Researcher: The target is a DUF7674 domain-containing protein from Pseudonocardiaceae: MADWRTRAASLLPELTAVVERESWSCHVFLTELWQLALDGHREDDRDLLTRVYGFAHWCFRQEQFLANAAVVSFYEHVFDEWELRDAVAPWLPTEVVDKVRPLWEWRWPQERLSEVDRLLSGSGTPGERAV

The starting antibody Fv, numbered sequentially along each chain, is: VH: QVQLQQSGPRLVRPSQTLSLTCAISGDSITSRGVAWSWIRQSPSRGLEWLGRTYYLRSWRNDYAVSVKSRITVNPDTSRNQFTLQLNSVTPEDTALYYCARDYFTDDPYYTDYWGQGTLVTVSS VL: QSALTQPASVSGSPGQSITISCTGTSSLSLLLDYLSWYQQHPDKAPKVLLYDVSKRPSGVSSRFSGSKSGNTASLTISGLQAEDQADYHCSSFVFTSPHVFGGGTKLTVL

Here is the predicted structure of the unmutated complex.
């Protein structure tokens, strides 16, 4: 497993104490990181969001364990605060959506899934929502 | 050695609340890296996970979609136990109820200790 | 309906090897990396046999082995013994995800 602790401390140096406290579980760290992203969305803090989503995406591109942790503990939950869905949707890369959408299908009623599909599809341009 | 000891009534009338208690010995309900679940079993549905409680600097819960409107799982740290409350029961809630401990940190993920089981019948 | 599909029953004779399958839909493929198997004798709570598809907890016989191919995990019991007669359940969860369970398989030792 790639050393997510070193990567997190590099991308989010203000969270070094959190990384040390949660060094025992990347799932727990990613769960807390999503709470920080919520604060970033509410305050429209693009620098923080860029680093938070950057770390989650770095995890996603690692070996299977860390990639699965990013999906289950971060990406699966990004639409839990429904009022923020418009702000969240542009931050999700197509490759991430492809991996996490089956989990949403399993959990959500069809109308919610359809609304998220609409937010994420963009005007026919794959990957546009990753910027 | 971890042991989970269940208690609670075995007969509940429809529309009432099913309440069960699971007492933990050999571990703390606030232990890092574990969660405390309720799972039930019936001939028609097999094993069905209902929900969990766990401590990650504060108490958190996850509930199965099928029961989330009716279920509460509560910790009691002073007695080192946790409870299940399932509201508005129907005969479809008749089942053998287990409490259980889950490992849920970074690898592995499985349920290593189960209570003895409590058969709860919901009937008039 | 169970999220994981198992055969309702399997049977074998002492000394044989048998395999029990557990198939998920494509929507559950991520969870199959963390699949566990439980043995349950009559009137007893389930007991874990395997986790992470193929790993054995301390104290579980090496006669129990596991594998995965595509969306199907398999439990293999070699050198079948009378005490192996039980129900077998596959299950998975990852961190705070809901547990999913198969419908269970009754193994009869002939």
């Amino acid at each position: 497993m790639a050393d997510w602790r070193t990567r997190a401390a590099s991308l989010l140096p203000e969270l070094t104490a959190v990384v040390e406290r949660e060094s025992w579980s990347c799932h727990v760290f990613l769960t807390e990181l999503w709470q920080l992203a919520l604060d970033g969305h509410r305050e429209d803090d693009r620098d923080l969001l860029t680093r938070v989503y950057g770390f989650a995406h770095w995890c996603f591109r690692q070996e299977q364990f860390l990639a699965n942790a990013a999906v289950v503990s971060f990406y699966e939950h990004v639409f839990d605060e429904w009022e923020l869905r418009d702000a969240v949707a542009p931050w999700l890369p197509t490759e991430v959506v492809d991996k996490v959408r089956p989990l949403w299908e399993w959990r959500w009623p069809q109308e919610r899934l359809s609304e998220v599909d609409r937010l994420l599809s963009g005007s026919g341009t794959p990957g546009e929502r990753a910027v | 050695q971890v042991q989970l000891q269940q208690s609670g009534p075995r007969l509940v009338r429809p529309s009432q609340t099913l309440s069960l208690t699971c007492a933990i010995s050999g571990d703390s309900i606030t232990s890092r890296g574990v969660a405390w679940s309720w799972i039930r079993q019936s001939p028609s549905r097999g094993l069905e996970w209902l929900g969990r409680t766990y401590y990650l600097r504060s108490w958190r819960n996850d509930y199965a979609v099928s029961v989330k409107s009716r279920i509460t799982v509560n910790p009691d740290t002073s007695r080192n136990q946790f409870t299940l409350q399932l509201n508005s029961v129907t005969p479809e809630d008749t089942a053998l109820y287990y409490c259980a401990r889950d490992y849920f940190t970074d690898d592995p993920y499985y349920t290593d200790y189960w209570g003895q089981g409590t058969l709860v019948t919901v009937s008039s | 309906q169970s999220a994981l599909t198992q055969p309702a029953s399997v049977s074998g004779s002492p000394g044989q090897s048998i395999t029990i399958s557990c198939t998920g839909t494509s929507s559950l493929s991520l969870l199959l990396d963390y699949l566990s198997w439980y043995q349950q004798h009559p009137d007893k709570a389930p007991k874990v046999l395997l986790y992470d598809v193929s790993k054995r907890p301390s104290g579980v016989s090496s006669r129990f082995s596991g594998s995965k191919s595509g969306n199907t995990a398999s439990l293999t019991i070699s050198g079948l013994q009378a005490e192996d007669q039980a129900d077998y359940h596959c299950s998975s969860f990852v961190f705070t995800s809901p547990h999913v369970f198969g419908g269970g398989t009754k193994l009869t030792v002939l």

Modeller: All structures and binding effects here are computed, and would need experiments to confirm them.

Researcher: What does VH Tyr109Phe do?

Modeller: It gives a large predicted gain and becomes the running best. In CDR-H3, tyrosine both hydrogen-bonds to and rests against target His27. Phenylalanine keeps only the packing, while VH Asp107 gains contact with target Phe65. The hydroxyl may cost more to bury than its bond repays.

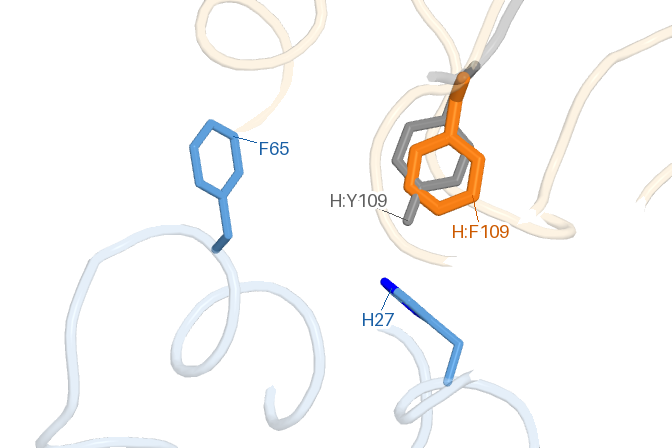
VH Tyr109Phe is shown with the old side chain gray, the new one orange, and target His27 and Phe65 blue. In every panel, a dashed line is a polar contact in that particular model; only those that persist from model to model count as bonds in the text.

Researcher: And VH Arg32Val, in CDR-H1?

Modeller: That is expected to be a much weaker binder, so arginine stays. Both side chains touch target Trp24, so the contacts don't explain it. Arginine's reach or charge may matter.

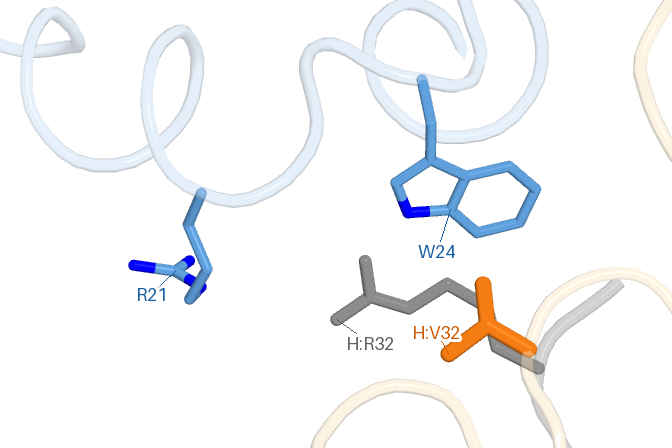
VH Arg32Val appears with target Arg21 and Trp24.

Researcher: How does VL Thr96Pro fare?

Modeller: The modelled interface improves, and the mutation is kept. Threonine in CDR-L3 has no lasting contact, whereas proline nestles against target Thr31, Ser73 and His77. The pose also shifts: VH Arg32 trades target Trp24 for a salt bridge with target Glu22, and VH Arg57 leaves the like-charged target Arg21. The benefit may come from both the ring's packing and better charge pairing.

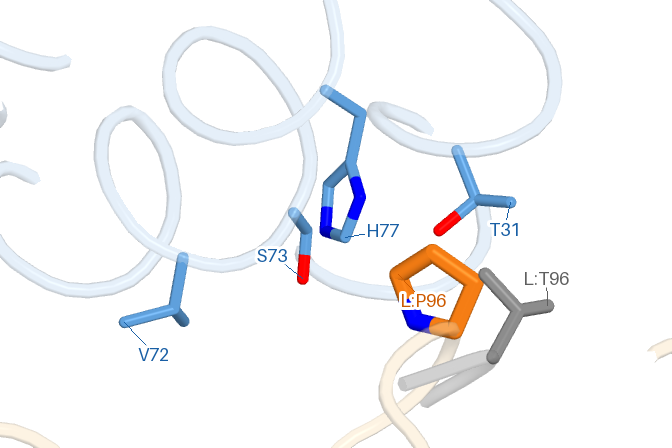
VL Thr96Pro is shown with target Thr31, Val72, Ser73 and His77, the old binder overlaid on the new pose.

Researcher: What about VH Arg60Glu?

Modeller: It is predicted to weaken binding and is dropped. This CDR-H2 arginine forms a salt bridge with target Glu32 and lies against target Gln35. Glutamate holds neither contact, plausibly because Glu32 repels it.

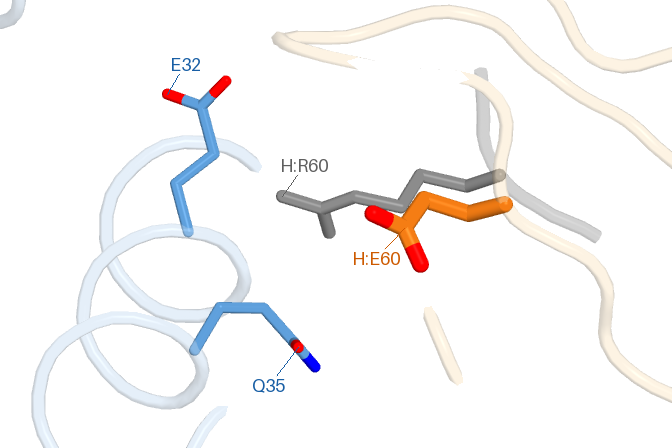
VH Arg60Glu is drawn with target Glu32 and Gln35.

Researcher: What happens with VL Leu28Trp?

Modeller: The calculation disfavors it, so leucine remains. Either residue at this CDR-L1 position meets target Trp106. The larger ring finds no new partner, though the contacts give no clear reason for the loss.

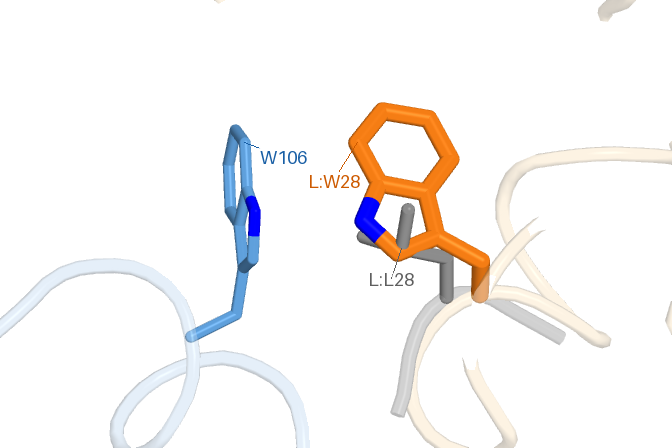
VL Leu28Trp appears beside target Trp106.

Researcher: And VL Leu30Phe, in the same loop?

Modeller: The modelled interface deteriorates sharply, and the running best stands. Leucine fits against target Val71 and Lys99; phenylalanine meets target Val72 and Leu103 instead. VL Tyr34 also loses its packing with target His27 and Val72, suggesting that the added bulk unsettles its neighbours.

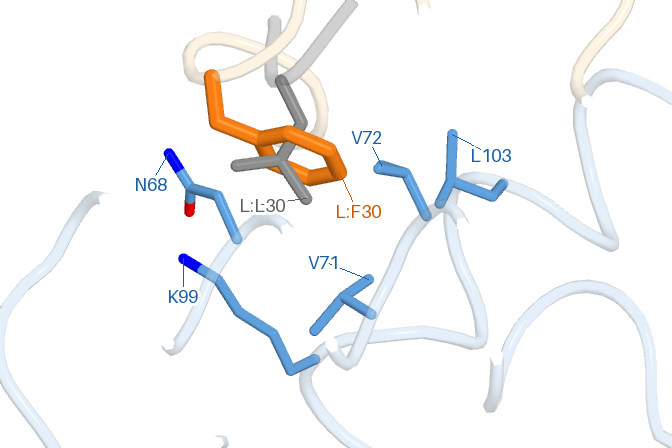
VL Leu30Phe is shown with target Val71, Val72, Lys99 and Leu103.

Researcher: What comes of VL Tyr34Ser?

Modeller: A large predicted loss, so it is discarded. This CDR-L1 tyrosine hydrogen-bonds to target His27 and presses against both it and target Val72. Serine makes no stable contact, probably because it is too short.

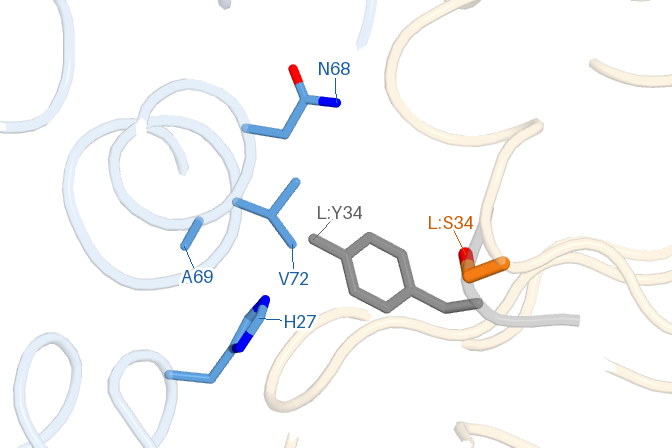
VL Tyr34Ser is drawn with target His27, Asn68, Ala69 and Val72.

Researcher: How about VL Asp33Asn, next door?

Modeller: It is predicted to strengthen binding and joins the running best. Aspartate hydrogen-bonds to target Asn68, which asparagine only grazes. Elsewhere, VH Arg57 gains contact with target Val18, and VH Phe109 with target Val28. The gain may reflect that packing, or removal of a charge that is costly to shield from water.

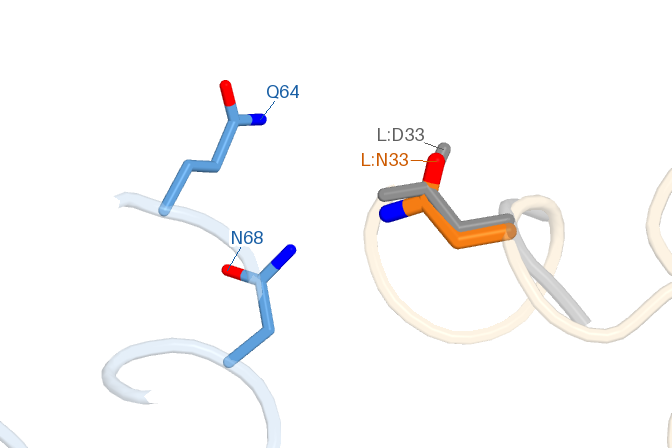
VL Asp33Asn appears with target Gln64 and Asn68.

Researcher: What does VL Tyr34Phe do?

Modeller: It is strongly disfavored by the calculation, and tyrosine stays. The ring still touches target His27, but the hydrogen bond and the contact with target Val72 disappear. VH Arg32 also loses its salt bridge. This hydroxyl seems useful, perhaps for positioning the ring.

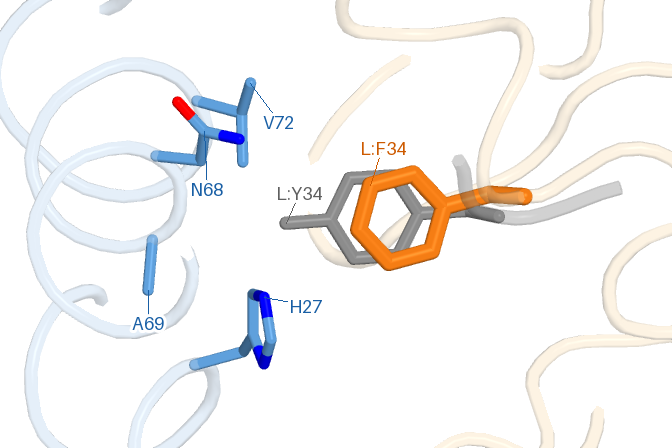
VL Tyr34Phe is shown with target His27, Asn68, Ala69 and Val72.

Researcher: And the reversion VH Phe109Tyr?

Modeller: That is expected to be a weaker binder, so phenylalanine carries forward. Tyrosine keeps contact with target His27 and hydrogen-bonds to target Ser25, but gives up target Val28. The salt bridge from VH Arg57 to target Glu32 also goes. Again, an extra hydrogen bond here appears not to pay for itself.

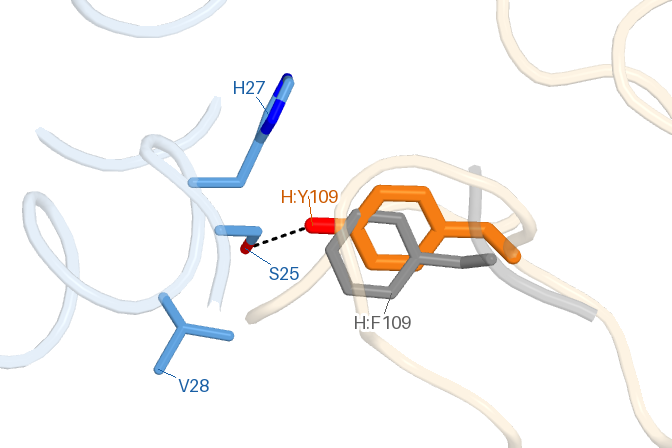
VH Phe109Tyr is drawn with target Ser25, His27 and Val28.

Researcher: How does VL Tyr34His compare?

Modeller: It is predicted to weaken binding greatly and is not kept. Histidine preserves the hydrogen bond to target His27 but not the packing against that residue or target Val72. The bond alone is apparently insufficient.

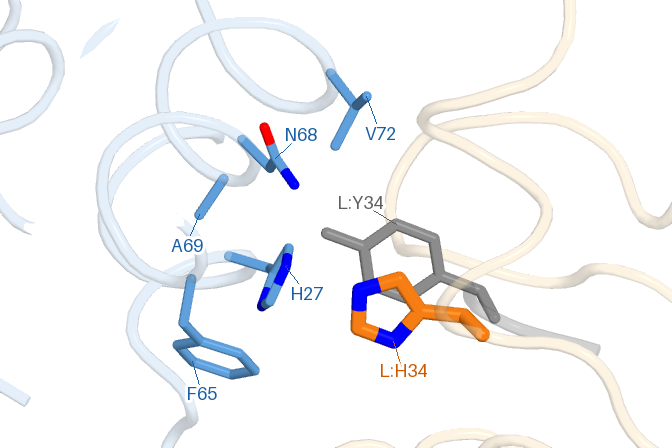
VL Tyr34His appears with target His27, Phe65, Asn68, Ala69 and Val72.

Researcher: What about VH Thr105Asp, in CDR-H3?

Modeller: Predicted binding is about the same, and threonine stays. It only brushes target Ser23 and Ser25, and aspartate is similarly marginal against target Trp24. VH Arg32 loses its salt bridge and VH Phe109 its contact with target Val28, so neither interaction seems decisive.

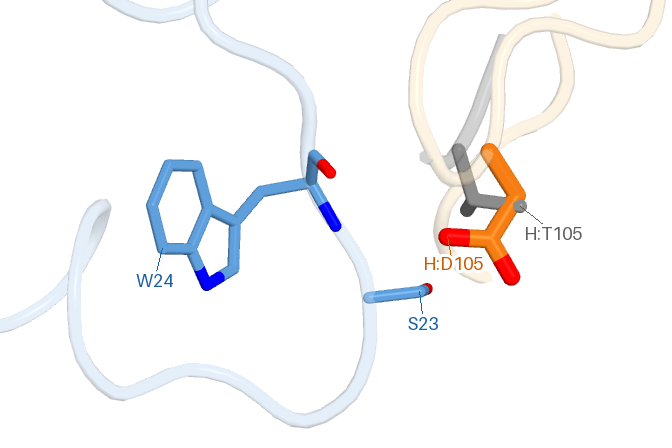
VH Thr105Asp is shown with target Ser23 and Trp24.

Researcher: And VH Leu56Val, in CDR-H2?

Modeller: This step is roughly neutral in the calculation, leaving the running best unchanged. Both residues contact target Trp24 and Glu32, with valine exchanging target Val28 for Val18. One hydrophobic contact plausibly replaces another.

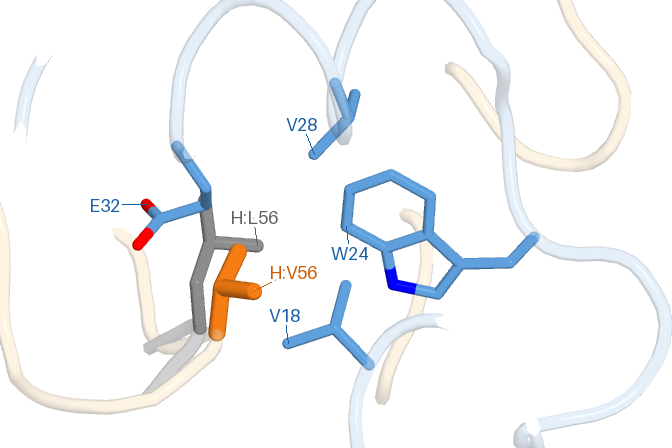
VH Leu56Val is drawn with target Val18, Trp24, Val28 and Glu32.

Researcher: What happens with VL Tyr34Leu?

Modeller: The modelled interface deteriorates badly, so tyrosine is retained. Leucine scarcely reaches target His27, cannot hydrogen-bond to it, and misses target Val72. Hydrophobicity alone seems no substitute for a ring bearing a hydroxyl.

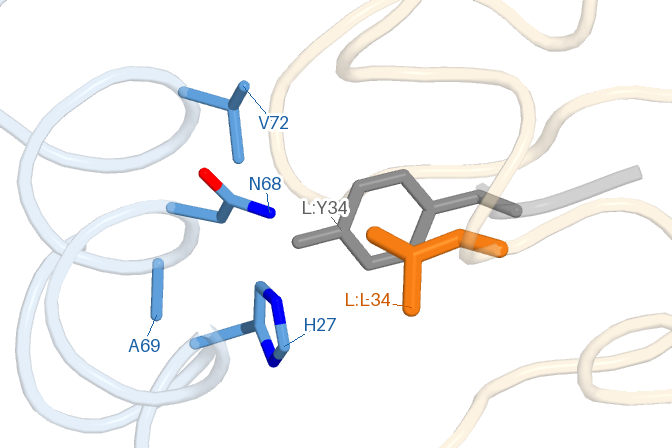
VL Tyr34Leu appears with target His27, Asn68, Ala69 and Val72.

Researcher: Which design is best overall?

Modeller: The one carrying VH Tyr109Phe + VL Thr96Pro + VL Asp33Asn, expected to be a much stronger binder than the start: VH: QVQLQQSGPRLVRPSQTLSLTCAISGDSITSRGVAWSWIRQSPSRGLEWLGRTYYLRSWRNDYAVSVKSRITVNPDTSRNQFTLQLNSVTPEDTALYYCARDYFTDDPFYTDYWGQGTLVTVSS VL: QSALTQPASVSGSPGQSITISCTGTSSLSLLLNYLSWYQQHPDKAPKVLLYDVSKRPSGVSSRFSGSKSGNTASLTISGLQAEDQADYHCSSFVFPSPHVFGGGTKLTVL

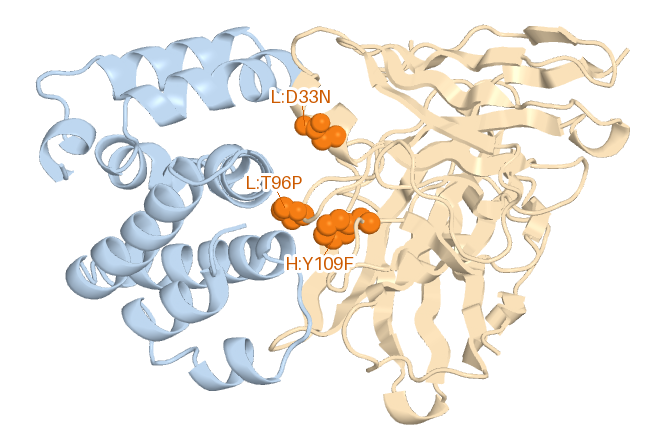
The final complex shows the target pale blue, the binder pale orange, and the side chains changed from the start as orange spheres.

Researcher: What does this target want from a binder?

Modeller: The predictions favor aromatic rings around target His27: phenylalanine at VH 109, and tyrosine at VL 34, where it alone among the residues tried combines a hydrogen bond with packing against target Val72. They favor proline at VL 96 against target Thr31, Ser73 and His77, and neutral asparagine over aspartate at VL 33.

Arginine is preferred at VH 32 and VH 60, facing target Glu22 and Glu32 respectively, with VH Arg57 also bridging to Glu32. Leucines suit VL 28, beside target Trp106, and VL 30, beside target Val71. VH 56 accepts leucine or valine, and VH 105 threonine or aspartate.

The calculations argue against bulky aromatics at VL 28 and VL 30, valine at VH 32, a negative charge at VH 60, tyrosine at VH 109, and replacing VL Tyr34.